# A helical minibinder against the co-chaperone HscB

Target, an HscB co-chaperone homolog from Betaproteobacteria: MEQEFVMQTMTHTNYFELFGLAPSYRIDMTLLENTFCRLQGELHPDRHASHSENERRMALQMSADVNDAYRTLRHPVSRAQCLIRLAGYAEAENSATVSPAFLTAQMEWREAIEEASAMQDIKVLEVLARRLRHKLTTQENELAAMLDEQGDFQAAALRMNELRFYEKLRNDIDDVIENMESTTSHGRV

Starting binder, 67 residues: MTPEEREARREQARRLIRLLPHFPVQLMGQLYDVFVGDLPEVDDELAEELREAMERHVRRARRAAAA

The site consisted of two helical stretches of the target and the loop from A96 to S99. Target L103, M107 and F165 offered a nonpolar surface, bordered by acidic E111 and E114 and basic R110, R164 and K168.

On the binder's first helix, L16 and L19 lay against target M107, while R15 and R18 formed salt bridges at the acidic border. Binder F23 and P24, in the following loop, and L27 and L31, on the second helix, gathered around target F165. All structures and outcomes described here were computed, with predicted complexes judged at their interface, and none was measured.

## 1. L19D, L27K and L31Q

Together, these mutations were expected to hurt binding severely. In the starting design, binder L19 on the first helix touched target M107, R110 and E111, while L27 and L31 on the second covered F165. The variant could not be placed reliably on the target. Exchanging leucines for charged or polar groups probably removed too much nonpolar surface, and the starting design remained the current lead.

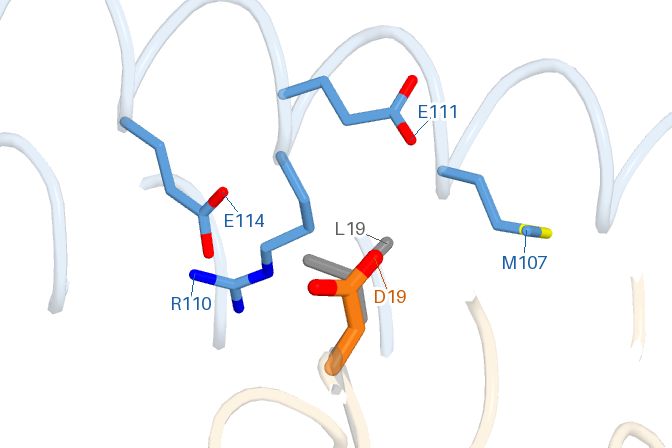
L19D near target M107, R110, E111 and E114, overlaid on the earlier pose, with the old side chain gray, the new one orange and target residues blue. These views use one predicted model apiece and draw its polar contacts as dashes; the text counts only contacts that most of the models share.

## 2. R15W

R15W gave a much poorer predicted binder and was dropped. On the binder's first helix, arginine had rested against target M107 and formed a salt bridge with E111. With tryptophan, no dependable binding arrangement emerged. The lost charge or the bulk of the rigid ring could have been responsible.

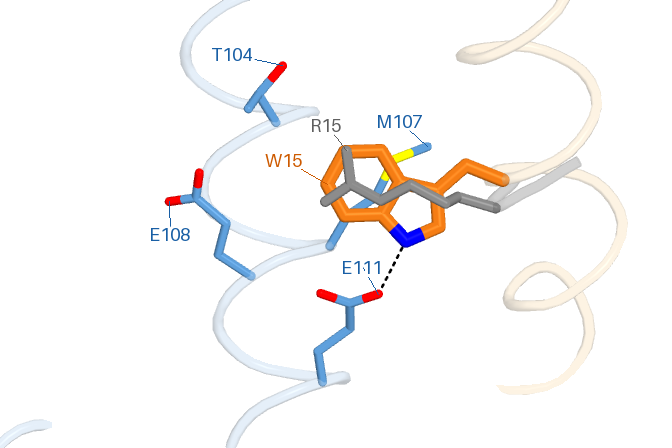
R15W with target T104, M107, E108 and E111.

## 3. L31V

The mutation L31V was expected to help. Leucine on the binder's second helix had touched target F165, and valine reached both F165 and L103. The shorter, still nonpolar side chain may have let the helix settle more snugly against this patch. The variant became the current lead.

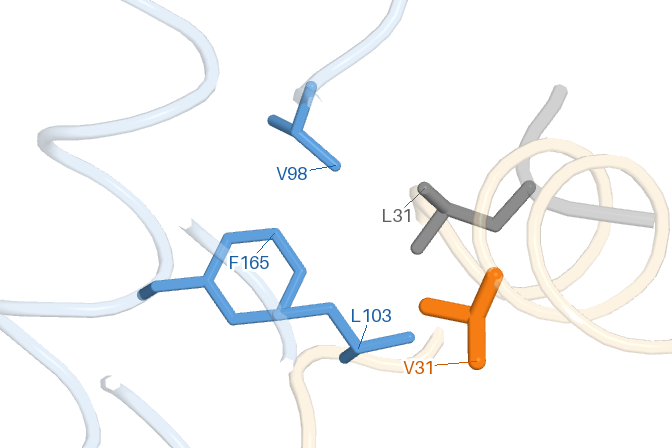
L31V with target V98, L103 and F165.

## 4. Q12E, P21Y and Q30L

This combination was a far poorer predicted binder and was discarded. In the current lead, Q12 and P21 on the first helix only grazed target M107 and K168, respectively. Q30, on the second, hydrogen-bonded to the backbone of target A96 and V98 and lay against T97. Leucine cannot make those bonds, a plausible cost, but the variant's placement was too uncertain to show which mutation mattered.

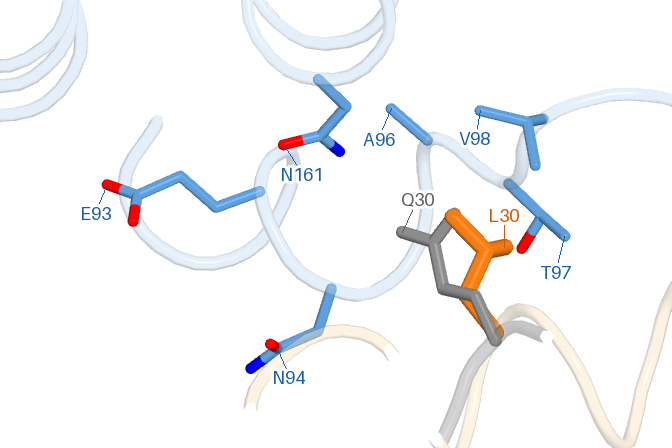
Q30L overlaid on the earlier pose, near target E93, N94, A96, T97, V98 and N161.

## 5. L27M

L27M produced a better predicted binder. Methionine on the second helix kept leucine's contacts with target N161, R164 and F165, and nearby binder P24 gained a contact with target K168. An unbranched, flexible side chain may have fitted more easily between the aromatic ring and its polar neighbours. M27 joined V31 in the current lead.

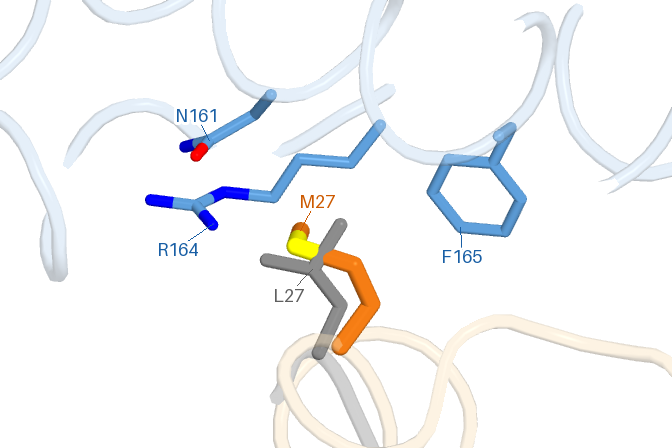
L27M with target N161, R164 and F165.

## 6. M27L, V31L and R60A

These mutations were expected to hurt considerably and were not kept. Restored L27 met the same target residues as methionine, while L31 touched V98 and F165 instead of L103 and F165. Binder P24 lost target K168, and Q30 exchanged its bond to the A96 backbone for one to E93. Position 60, on the third helix, made no consistent target contact with either side chain. Undoing the earlier gains was the likeliest cause, although an indirect effect of R60A could not be excluded.

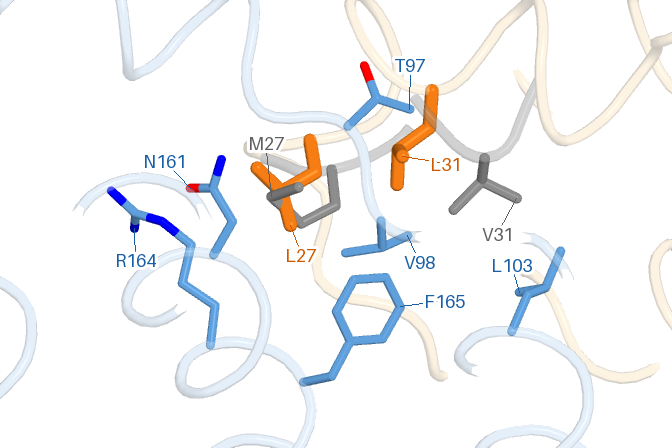
M27L and V31L with target T97, V98, L103, N161, R164 and F165.

## 7. F23Q, Q30N and F35Y

The variant carrying these mutations was a much poorer predicted binder and was set aside. Binder F23 had reached from its loop to target Q106, M107, R110 and F165. On the second helix, Q30 had bonded to the target loop and F35 had covered L103 and M107. No trustworthy complex resulted. Removing a central ring, shortening a hydrogen-bonding side chain and adding a hydroxyl beside nonpolar residues could each have contributed.

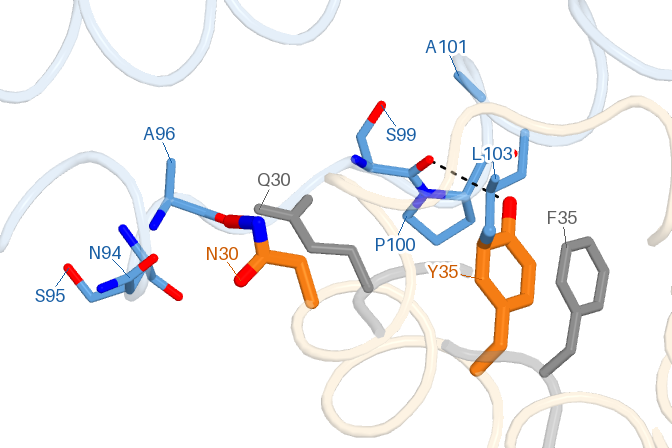
Q30N and F35Y with target N94, S95, A96, S99, P100, A101 and L103.

## 8. R18K, L19I and Q26H

This set was expected to hurt, leaving the current lead in place. On the first helix, R18 had formed salt bridges with target E111 and E114, whereas lysine only brushed E114. I19 kept target M107 and R110 but lost E111. Position 26, on the second helix, stayed marginal to target R164. A weaker hold on the acidic border was a reasonable explanation, since lysine lacks arginine's broad, forked head.

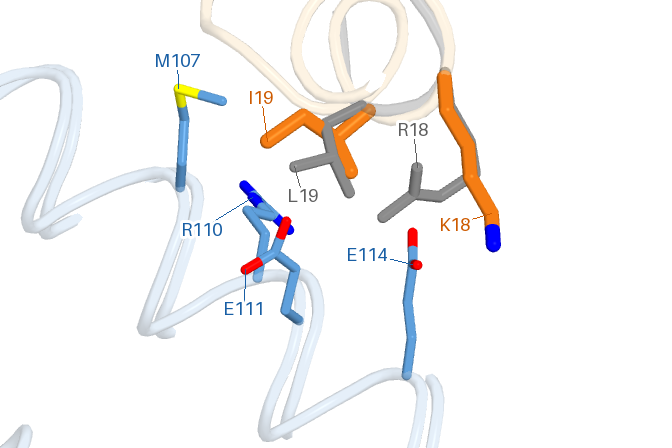
L19I and R18K with target M107, R110, E111 and E114.

## 9. R15M, R18Y and M27F

A far poorer predicted binder resulted from these mutations, and none was retained. M15 still touched target M107 and E111, and Y18 hydrogen-bonded to E114, but the salt bridges from both first-helix positions were gone. F27 kept methionine's partners on the target. Binder H22, P24 and Q30 lost contacts with target K168, R164 and A96, respectively, suggesting that a shifted fit accompanied the loss of charge pairing.

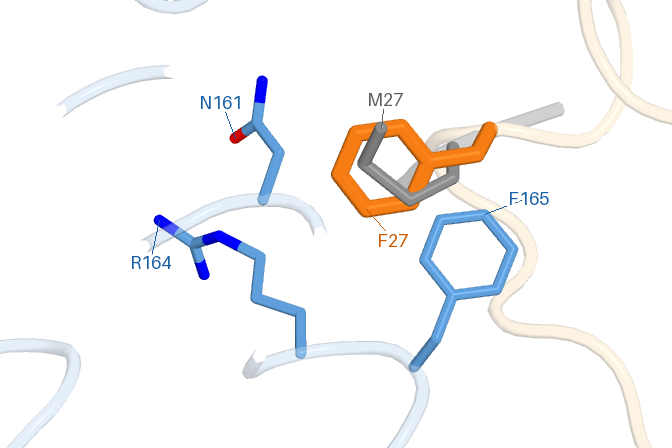
M27F with target N161, R164 and F165.

## 10. L19D

On its own, L19D was expected to hurt. Aspartate still touched target M107 and R110, but it placed a negative charge near E111 and E114. Binder R18 lost its salt bridge to E114, and H22 lost its backbone hydrogen bonds with target R110 and K168. Repulsion probably unsettled this stretch of the first helix, and the current lead kept leucine.

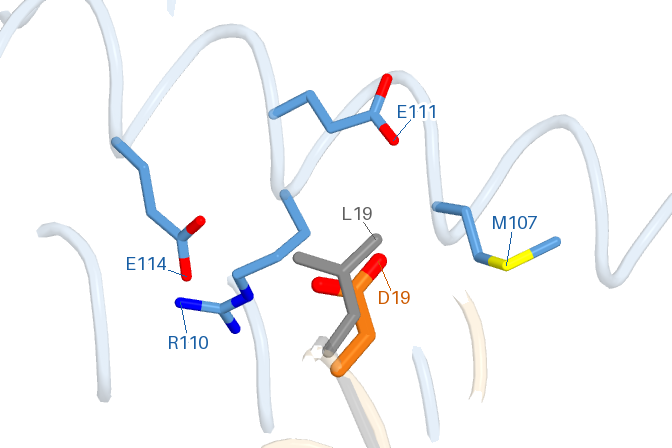
L19D with target M107, R110, E111 and E114.

## 11. V31Y

V31Y made a much poorer predicted binder and was rejected. Tyrosine on the second helix kept valine's contact with target F165, gave up L103 and extended to A96, T97, V98 and N161, hydrogen-bonding to N161 and the A96 backbone. Meanwhile, binder Q30 lost its bond to target V98, and P24 lost R164. Despite its new contacts, the large ring probably displaced its neighbours, consistent with the earlier preference for valine over leucine.

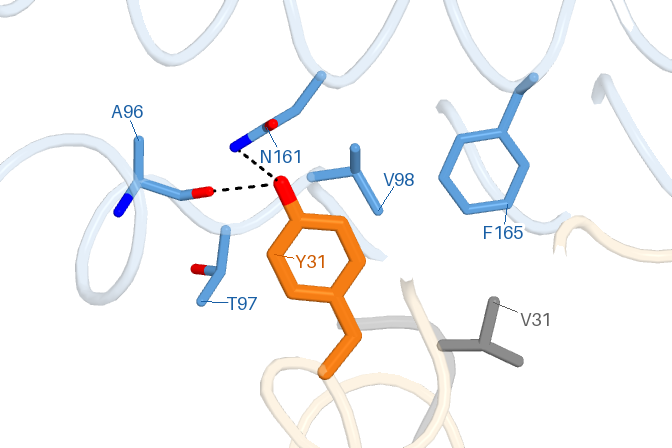
V31Y with target A96, T97, V98, N161 and F165, the old binder overlaid on the new pose.

## 12. V34Y

Replacing V34 with tyrosine was expected to hurt, so valine stayed. Both side chains, further along the second helix, lay against target P100 and L103. The larger ring found no new partner, and binder H22 lost its backbone hydrogen bond with target K168. The local contacts did not explain the decline.

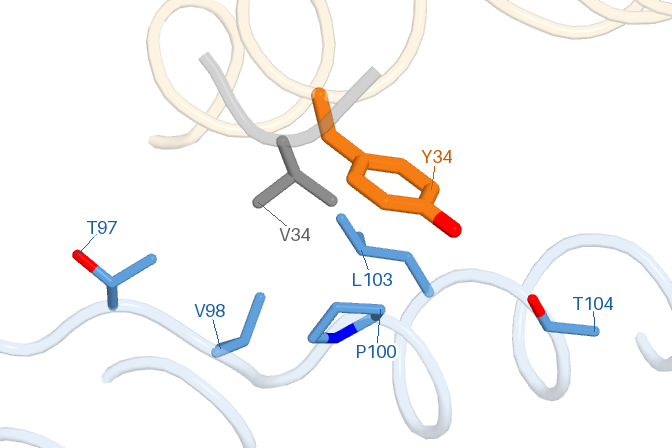
V34Y with target T97, V98, P100, L103 and T104.

## 13. R15I, L19H and Q26E

These mutations yielded a better predicted binder. On the first helix, I15 gave up the salt bridge but stayed against target M107 and E111. H19 left M107, kept R110, reached E114 and hydrogen-bonded to E111. E26, on the second helix, only skimmed target R164, as glutamine had. Binder F23 gained target L103, while F35 lost M107.

Isoleucine plausibly suited the target's methionine, and histidine could donate a hydrogen bond to the acidic border where aspartate had brought like charge. No mutation could be credited individually, and all three entered the current lead.

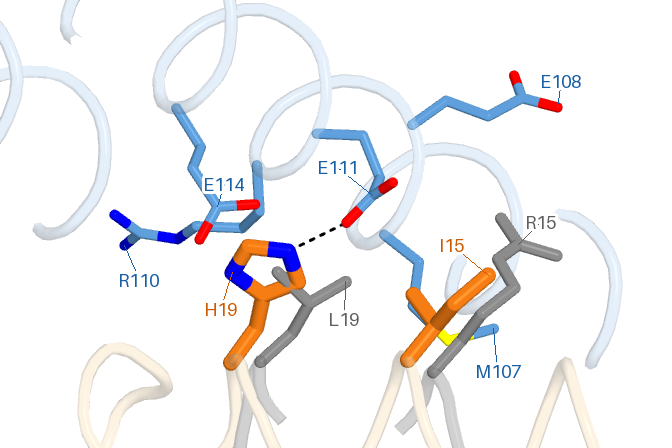
L19H and R15I with target M107, E108, R110, E111 and E114.

## 14. I15G, M27I and V34A

This trio was expected to hurt greatly and was abandoned. G15 scarcely reached target M107, which isoleucine had covered along with E111. On the second helix, I27 kept methionine's partners, and A34 touched target V98 instead of P100. Binder H19, H22 and F23 lost contacts with target E114, K168 and R110, respectively. Smaller side chains probably left the interface underfilled, and glycine may also have weakened the first helix.

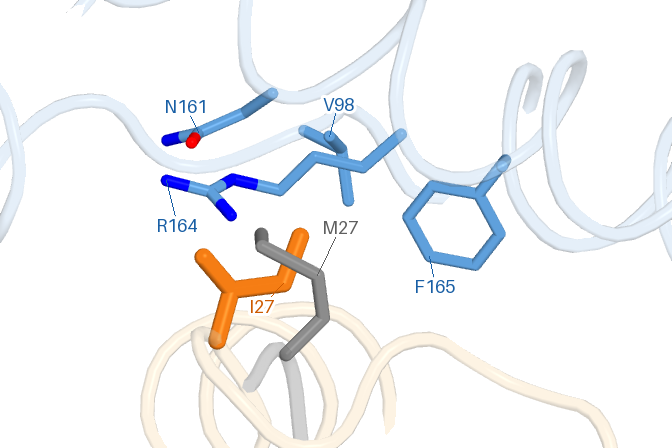
M27I with target V98, N161, R164 and F165.

## 15. L16E, F23L and V34I

With these mutations the design was a far poorer predicted binder, and the current lead was unchanged. Binder L16 had rested on target M107, F23 had spanned L103, Q106, R110 and F165, and V34 had touched P100. The variant's position on the target was unresolved. A charge beside methionine and the loss of the loop's aromatic ring were both plausible causes.

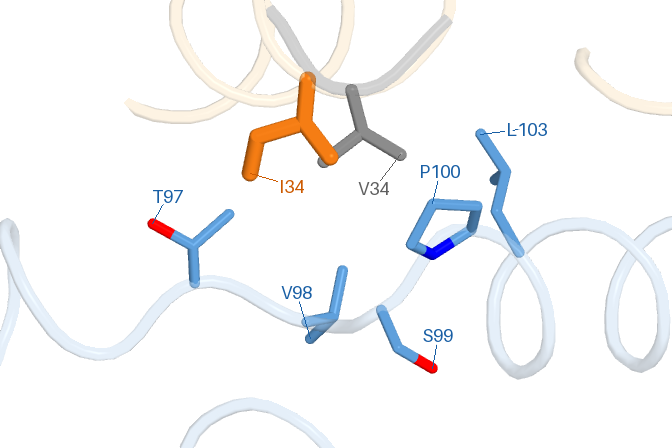
V34I overlaid on the earlier pose, near target T97, V98, S99, P100 and L103.

## 16. H22R, E26Q and M27I

The expected harm from these mutations was large, and none was adopted. At the end of the first helix, R22 kept histidine's backbone hydrogen bond with target R110 but lost the one with K168, and brought its positive charge close to R110. Q26 now lay against target R164, which I27 no longer reached, and binder F23 lost target L103. Repulsion between the arginines may have compounded a poorer fit at position 27.

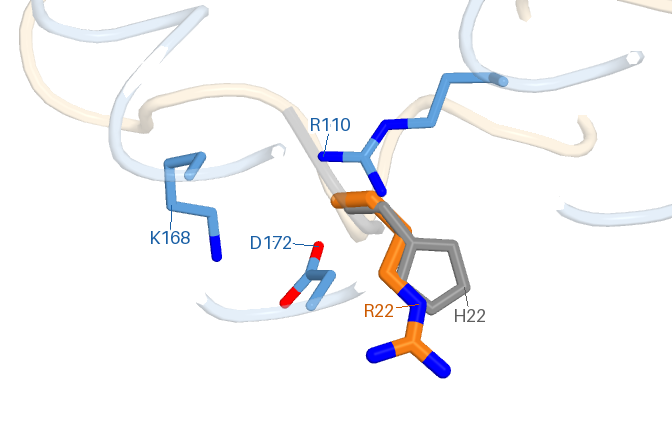
H22R with target R110, K168 and D172.

## 17. I15R, F23D and M27G

This variant was a much poorer predicted binder and was not carried forward. Binder I15 had covered target M107 and E111, while F23 and M27 had both met F165. No credible arrangement was found after the changes. Arginine at position 15 had been tolerated in earlier designs, so suspicion fell mainly on aspartate and glycine, which stripped nonpolar surface from the centre of the interface.

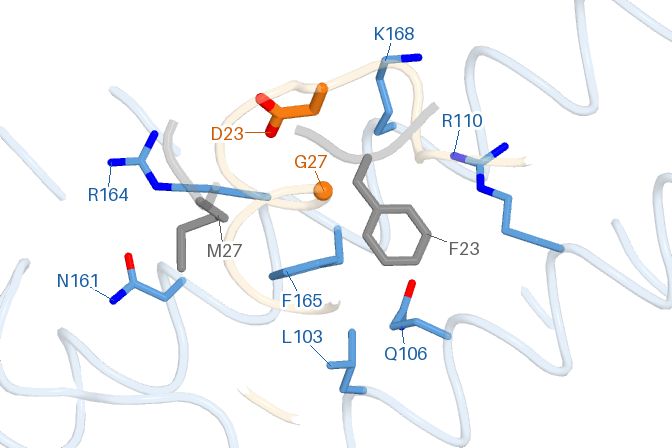
F23D and M27G overlaid on the earlier pose, near target L103, Q106, R110, N161, R164, F165 and K168.

## What the target wants from a binder

The best design was variant 13, which carried R15I, L19H, Q26E, L27M and L31V. It was a far better predicted binder than the starting design, and its interface was modelled with confidence.

Final binder: MTPEEREARREQARILIRHLPHFPVEMMGQVYDVFVGDLPEVDDELAEELREAMERHVRRARRAAAA

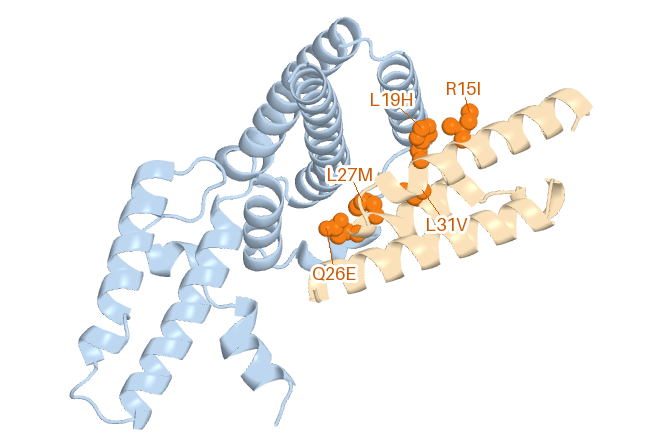
The final complex, with the target pale blue, the binder pale orange and side chains differing from the start as orange spheres.

The predictions favored a closely fitted nonpolar centre, with binder F23, P24, M27 and V31 around target F165, F35 on L103, I15 and L16 on M107, and V34 on P100. The clearest preferences, each tested alone, were flexible methionine over leucine at position 27 and small valine at 31. Every variant replacing F23 fared badly, though always with other mutations present.

Around that centre, the predictions favored complementary polar groups: binder R18 and H19 facing target E111 and E114, H22 beside R110 and K168, and Q30 bonding to the backbone of the target loop. These assignments rested on combined mutations and were less certain.

The changes to avoid, by these predictions, were large aromatic rings at binder positions 15, 31 and 34 and negative charge at 19. More tentatively, they also argued against positive charge at 22 and against making the nonpolar centre polar or cutting it back to glycine.